The target is an antibiotic biosynthesis monooxygenase from Rhodobacterales.

Target sequence: MIVRIWQGWTTHENADAYEHLLTTKIIPAILAKEIPGLLDVEVFRRETEDETEFMTKYSFDKMDSVKLMAGGDPEKSFVPEEAQRVLKRFETFARHFEKKY

Starting nanobody, numbered sequentially along the chain: QVQLVESGGGLVQPGGSLRLSCAASGSDSKLNLMGWYRQAPGKQRELVAHISYRGRKFYADSVKGRFTISRDNAKNTVYLQMNSLKPEDTAVYYCNEYVVDGSDLSLGDGDLEVSWGQGTQVTVSS

Backbone model:
């Protein structure tokens, strides 16, 4: 099992707007595609002193399945224009890990 | 074009059950995600459950083990069985449908159509 991890940060003021965008538009669009080998999608949120941090975790059966979603360079992140309007900063790459335990 | 009609909301005591239904008309897509969101006063609309056309189910952690989503593709209808209801489940429940272009599986911008119902009130109170 492969997990794909990506992180982004908002101001505290934009955090609810970004979470709403993720949960009502971005992630549902991905789930509706029924990508073969995509096993789960999870979103995590925590507050830090000046920022709200978000982490997305996509679970895949194997790396070939990641390529179906991510396209040509699977390590590049895709951040929609609408998301960029509410994010303060974000990772330009996603990291892939093999689940060991 | 797509109309979503919810039913089954109401007033129920804690520990009770309700079954929500949502019929979609004007949609013929086989690449859709149907589901339920809820909104309590003063809060943002939050996910309750999704179900894909092929029957893959997704639940919010707060409802796992208590709620069950199902669908009947012949009727284009989604159902939410809500058991062991708590006062915290009190909200307006909105049915929705996401329809995507199935020719491109990548993350790029595809055509996304989102439709929402008008909502049905669920009140859990002693």

All structures and binding outcomes here are computed predictions, not laboratory measurements.

## Variant 1

In the binder's CDR3 loop, L105 grazes the target around K33 and L68, and D109 grazes target F78. What is the likely effect of L105→A/D109→Y?

Likely a loss in binding, so the starting design remains the baseline. Y109 packs against target I26, I30, F78 and P80, while A105 hardly reaches the target. Shortening the leucine may cost more than the ring adds.

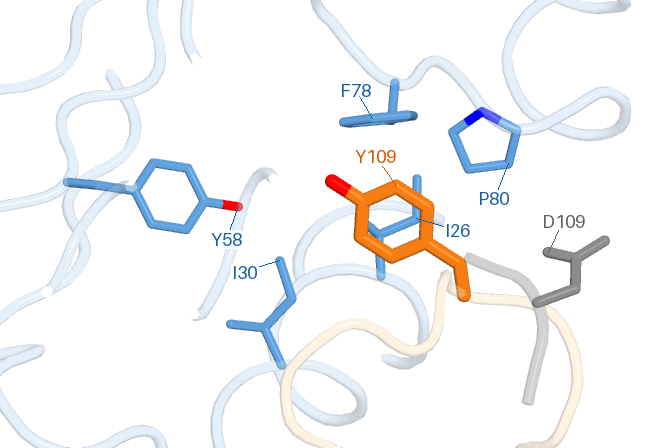
D109→Y near target I26, I30, F78 and P80, with the old side chain gray, the new one orange and target residues blue. Throughout, dashed lines are the polar contacts of just the one model drawn; some don't hold up in repeat predictions, and the text doesn't count them.

## Variant 2

Also in CDR3, V100 rests on target A29, A32 and K33, while G108 skims K33 and F78. Does V100→W/G108→I compromise predicted binding?

Yes, and the baseline stays. The variant cannot be placed reliably on the target. Both changes add bulk, so crowding is plausible but unconfirmed.

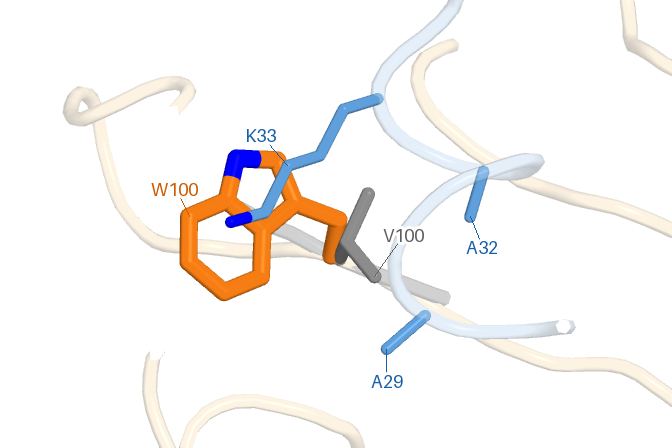
V100→W beside target A29, A32 and K33.

## Variant 3

Binder G108 and D109 both lie at the edge of target F78. What is G108→Q/D109→N likely to do to binding?

Likely enhance it, and this becomes the baseline. Q108 packs on F78, and the backbones of binder N109 and Y53 gain hydrogen bonds to target K33 and E34, respectively. Added packing or removal of a negative charge may help settle the loop.

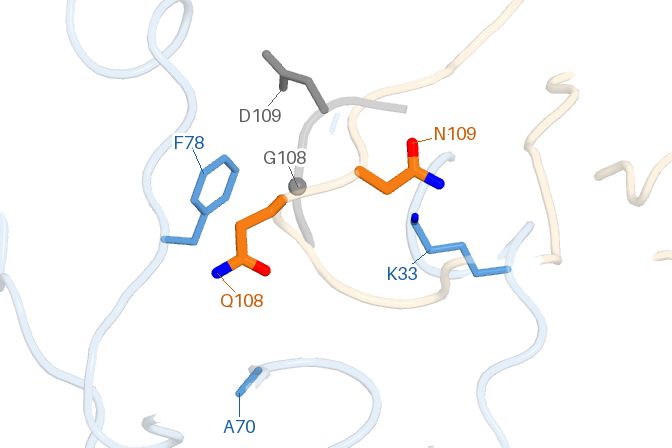
G108→Q/D109→N with target K33, A70 and F78.

## Variant 4

R56 in CDR2 hydrogen-bonds to the target backbone at L38 and L39. Y98 in CDR3 bonds to the backbone of target T24 and packs on T24 and P28. Is it true that R56→H/Y98→G would impair recognition?

True: recognition is predicted to suffer greatly, and the baseline holds. No dependable pose emerges. Glycine removes both the ring and the hydroxyl, a plausible cause, though histidine's shorter reach could contribute.

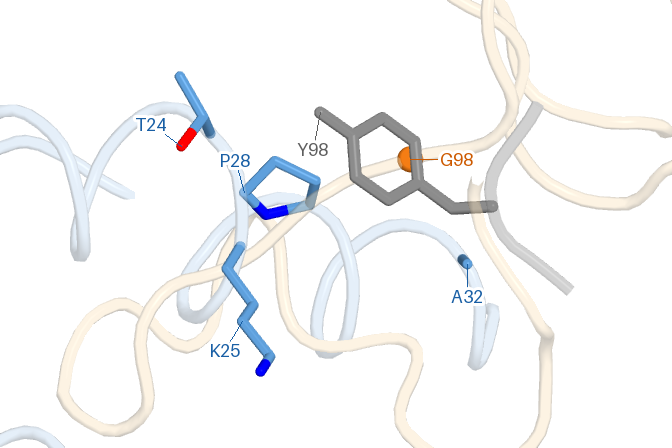
Y98→G laid onto the baseline's pose, near target T24, K25, P28 and A32.

## Variant 5

Binder S52, in CDR2, hydrogen-bonds to target E34. Binder L107 packs on target I30, M69 and F78 and pairs backbones with M69. Is S52→T/L107→E enhancing, neutral or detrimental to affinity?

Enhancing, by prediction, and both changes join the baseline. T52 keeps the E34 bond. E107 retains the M69 and F78 contacts and trades I30 for a salt bridge with target R4. Glutamate probably suits this spot because its stem can pack while its tip meets a positive charge.

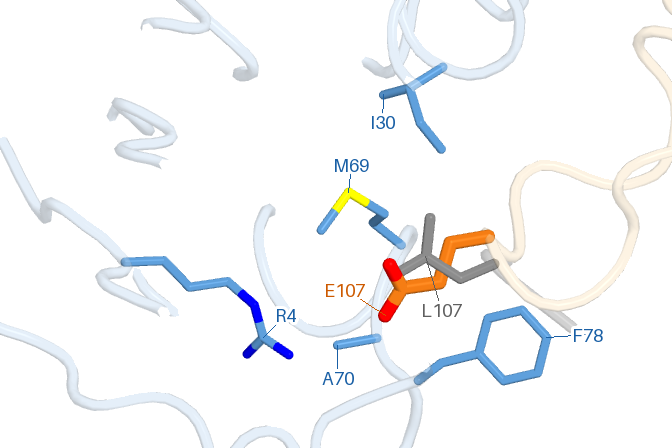
L107→E among target R4, I30, M69 and F78.

## Variant 6

Binder L31, in CDR1, brushes target A32 and E34, and the backbone of binder D104 bonds to target K33. If the baseline acquires L31→M/D104→S, which way does binding move?

Downward, most likely, so neither is kept. M31 packs on K33 and S104 preserves the backbone bond, but binder Y53 loses its bond to E34. That loss, or removing an acid near the lysine, may be responsible.

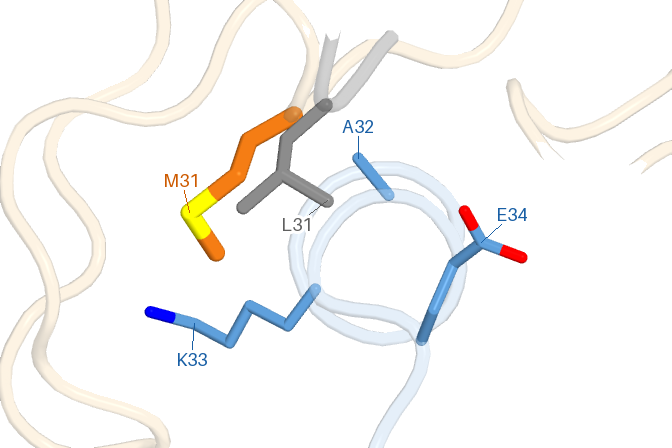
L31→M beside target A32, K33 and E34.

## Variant 7

Binder Y98 lies against target T24 and P28, and the backbone of binder S106 bonds to target K33. What is the likely effect of Y98→R/S106→E?

Likely a large loss in binding, leaving the baseline unchanged. Both positions keep their hydrogen bonds, and E106 touches target G71. However, R98 packs on P28, A29 and A32 rather than T24, and binder Y37, L33 and L112 each lose contact with part of this helix. A flexible arginine may support it less well than a flat ring.

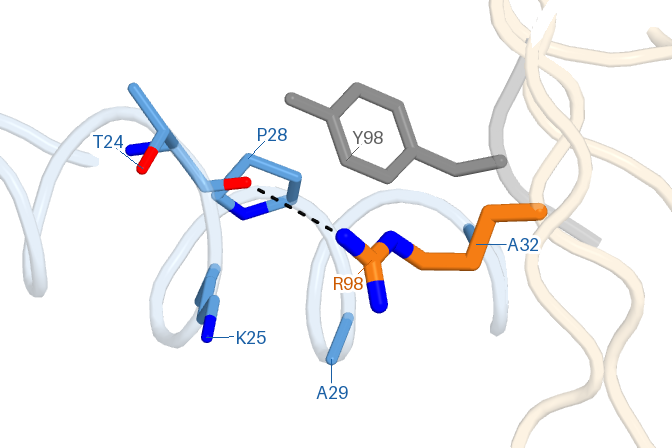
Y98→R along target T24, P28, A29 and A32.

## Variant 8

The backbone of binder Y53 bonds to target E34, and binder E107 pairs with target R4. Does Y53→R/E107→I compromise predicted binding?

Yes, and the baseline stands. R53 scarcely meets E34 despite their opposite charges. I107 packs on target I30, M69 and F78 but cannot form the salt bridge. Either lost polar contact could explain the decline.

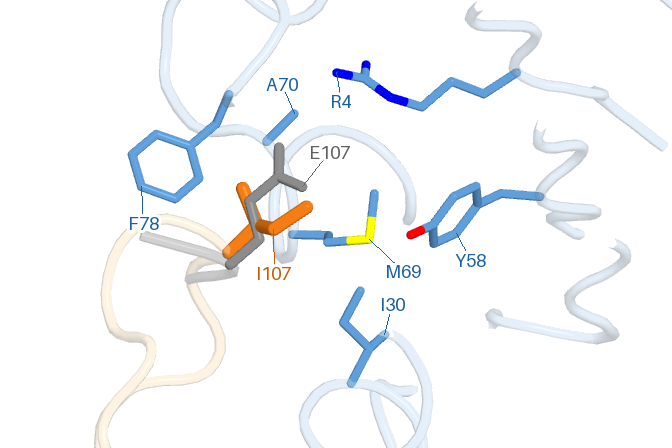
E107→I among target R4, I30, M69 and F78.

## Variant 9

Binder Q108 leans on target F78, and N109 bonds through its backbone to target K33. What is Q108→P/N109→Y likely to do to binding?

Likely diminish it, so both are dropped. P108 packs on F78 and P80, while Y109 reaches target K25, I26, A29 and P80 and bonds to E82. Yet binder E107 loses its salt bridge, and Y53, S106 and position 109 lose backbone bonds. The loop seems to rearrange at a net cost.

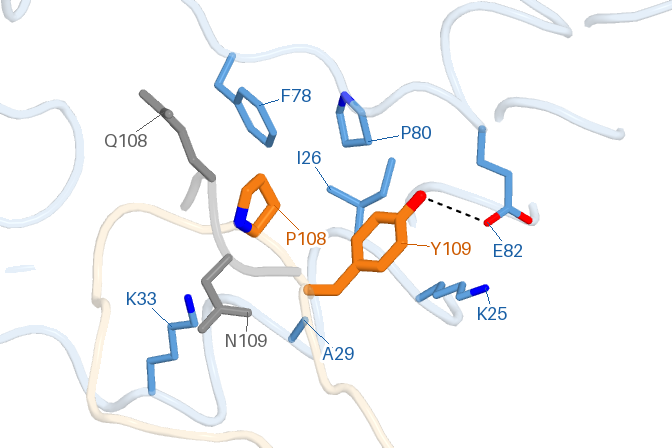
Q108→P/N109→Y near target K33, F78, P80 and E82, with the old binder laid onto the new pose.

## Variant 10

Binder L33, in CDR1, sits on target P28, L31 and A32, and binder Y98 also covers P28, along with T24. Is it true that L33→I/Y98→D would impair recognition?

True, and the predicted loss is large, so the baseline stays. I33 keeps the leucine's contacts, but D98 barely reaches the helix, and binder Y37, T52 and R56 lose contacts too. A short, charged side chain is probably a poor cover for this surface.

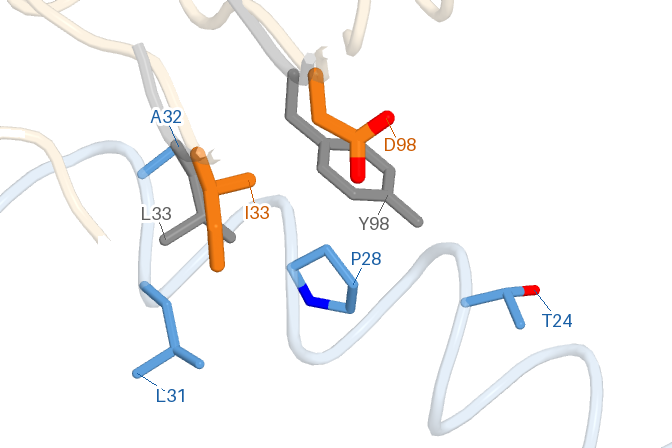
L33→I/Y98→D facing target T24, P28, L31 and A32.

## Variant 11

Binder Q108 and N109 contact target F78 and K33, respectively. Is Q108→L/N109→R enhancing, neutral or detrimental to affinity?

It is predicted to be detrimental and is set aside. L108 still packs on F78, but R109 finds no stable partner, and binder L105 and Y53 lose their contacts with K33 and E34. A positive charge may be unwelcome near target K25 and K33.

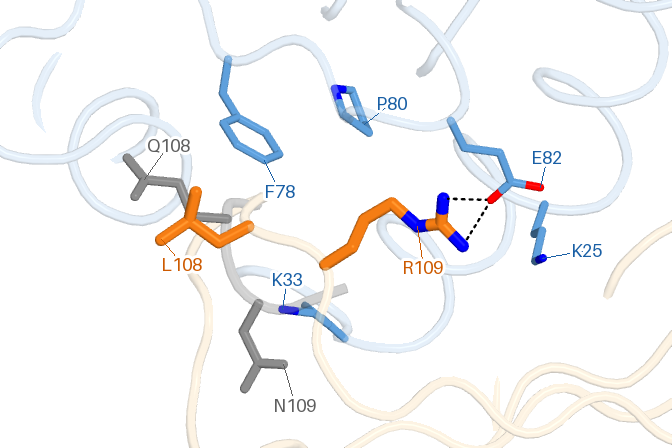
Q108→L/N109→R near target K25, K33, F78 and E82.

## Variant 12

Binder L31 only skims target A32 and E34, whereas binder R56 bonds to the backbone of target L38 and L39. With L31→R/R56→L, which way does binding move?

Upward, most likely, making this the baseline. R31 bonds to the backbone of target K33, despite the nearby like charge, while L56 hardly touches the target. Binder N32 pairs backbones with target A32, Y53 packs on E34, and T52 moves from E34 to target L31. A closer fit at the helix's end may outweigh the bonds lost from R56, T52 and Y37.

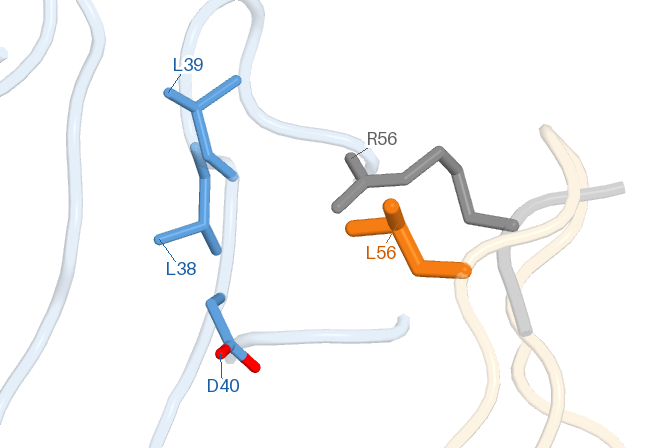
R56→L beside target L38, L39 and D40.

## Variant 13

Binder L105 now packs on target K33, I35 and L68, while S106 bonds through its backbone to K33. What is the likely effect of L105→Q/S106→Y?

Likely a loss in binding, so the baseline holds. Y106 keeps its bond and covers the leucine's former patch, but Q105 has no lasting contact. Binder D104 also loses its K33 bond and E107 its F78 packing, suggesting that the ring is an imperfect substitute.

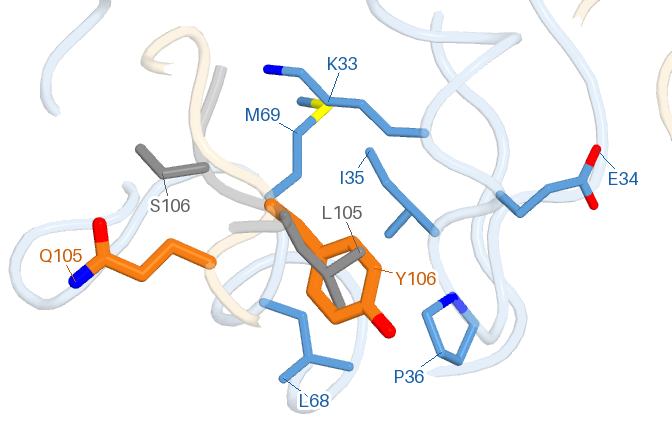
L105→Q/S106→Y near target K33, I35, P36 and L68.

## Variant 14

Binder N32 pairs backbones with target A32. R54, in CDR2, packs and forms a salt bridge with target E34 and bonds to the L38 backbone. Does N32→S/R54→T compromise predicted binding?

No, it roughly matches the baseline, which is retained. S32 keeps the backbone pairing, and T54 hydrogen-bonds to E34. The salt bridge appears dispensable, perhaps because a short polar side chain can serve instead.

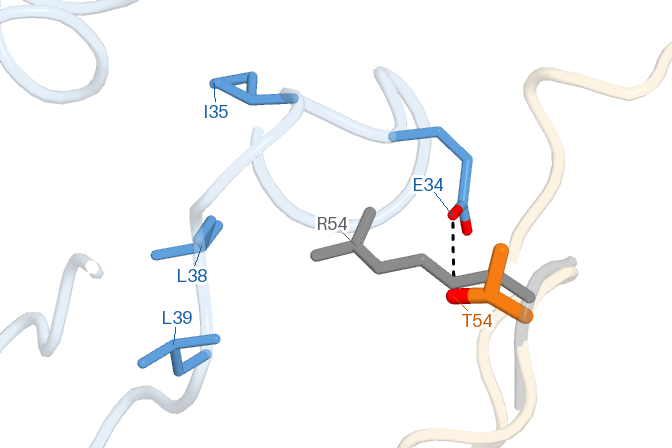
R54→T near target E34, I35, L38 and L39.

## Variant 15

Binder L105 spans target K33, I35 and L68, and the N109 backbone bonds to K33. What is L105→I/N109→Q likely to do to binding?

Likely diminish it, and neither is adopted. Q109 keeps the bond, but I105 packs only on L68, and binder Y37 slips off target T24. Leucine's shape may matter as well as its hydrophobicity.

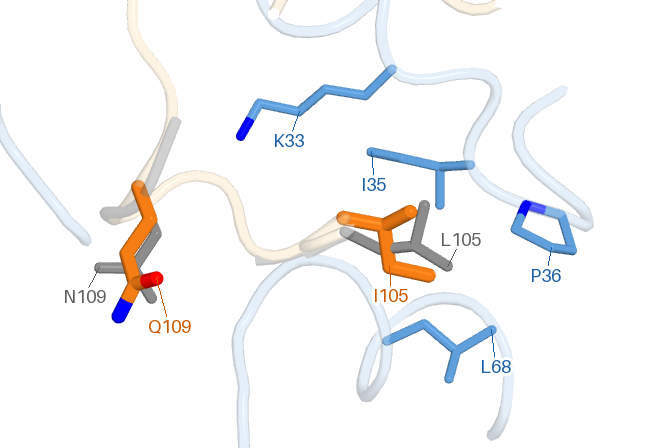
L105→I/N109→Q with target K33, I35, P36 and L68.

## Variant 16

Binder L33 nestles against target P28, L31 and A32, while L56 grazes target L38 and L39. Is it true that L33→W/L56→F would impair recognition?

True: a severe loss is predicted, and the baseline stays. No trustworthy pose is found. Tryptophan may be too large for this site, though phenylalanine could share the blame.

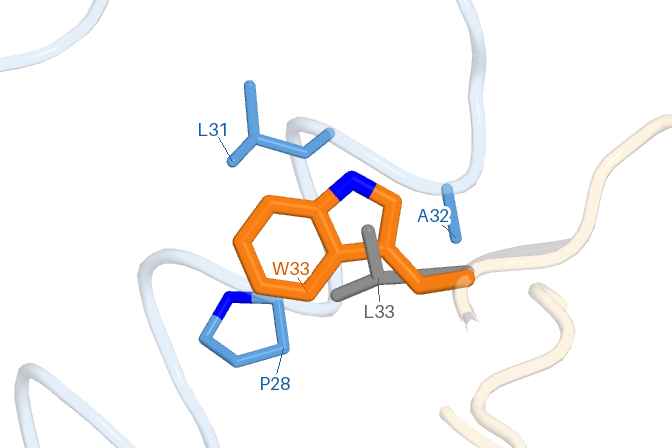
L33→W against target P28, L31 and A32.

## Variant 17

In CDR3, E107 pairs with target R4, and L112 rests on target A29. Is E107→L/L112→F enhancing, neutral or detrimental to affinity?

Detrimental, by prediction, so the baseline stands. L107 regains target I30 and F112 adds K25, but the salt bridge disappears, as does binder Y37's packing on T24. As with isoleucine at 107, hydrophobic contact seems not to repay the lost charge pair.

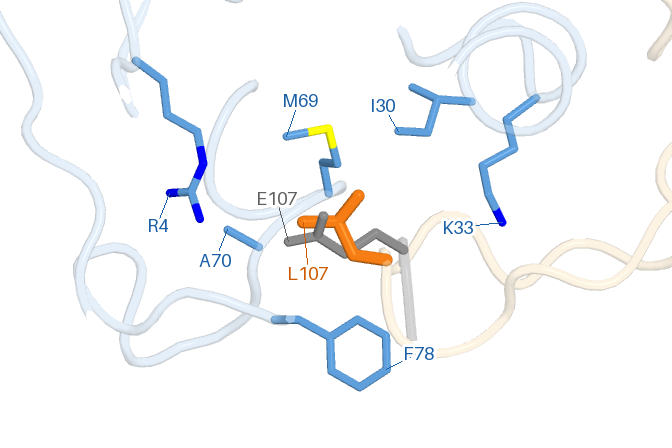
E107→L among target R4, I30, M69 and F78.

## What this target wants

The best design is variant 12, carrying L31→R/S52→T/R56→L/L107→E/G108→Q/D109→N. It is predicted to bind far better than the start, with a confidently modelled interface.

Final sequence: QVQLVESGGGLVQPGGSLRLSCAASGSDSKRNLMGWYRQAPGKQRELVAHITYRGLKFYADSVKGRFTISRDNAKNTVYLQMNSLKPEDTAVYYCNEYVVDGSDLSEQNGDLEVSWGQGTQVTVSS

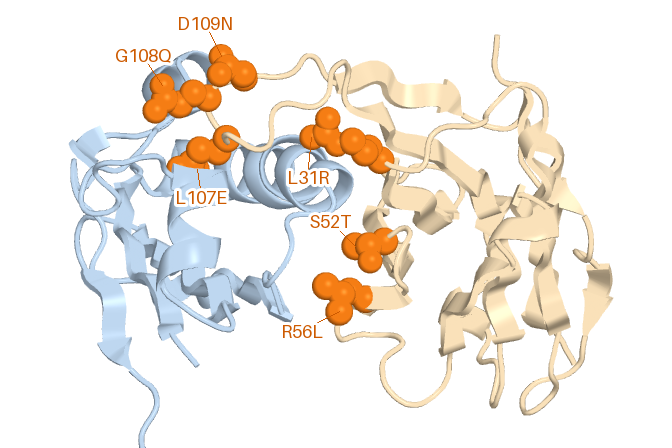
The final complex, with the target pale blue, the binder pale orange and side chains that differ from the start as orange spheres.

Every variant pairs changes, so preferences at single positions are inferences. The predictions favor covering the target helix from T24 to K33 with tyrosine at binder position 98 and modest hydrophobic side chains at 33 and 100. All replacements of Y98 accompany large predicted losses.

At the helix's end, they favor arginine at binder 31 and backbone bonds from binder 32 to target A32, from 53 to E34, and from 104, 106 and 109 to K33. Binder 54 accepts a smaller polar residue, and 56 need not be arginine. In CDR3, they favor leucine at 105 against target I35 and L68, glutamate at 107 facing R4, glutamine at 108 on F78, and asparagine at 109.

They argue against tryptophan at binder 33 or 100, tyrosine or arginine at 109, and extra packing gained at the expense of the R4 salt bridge or the backbone bonds to K33.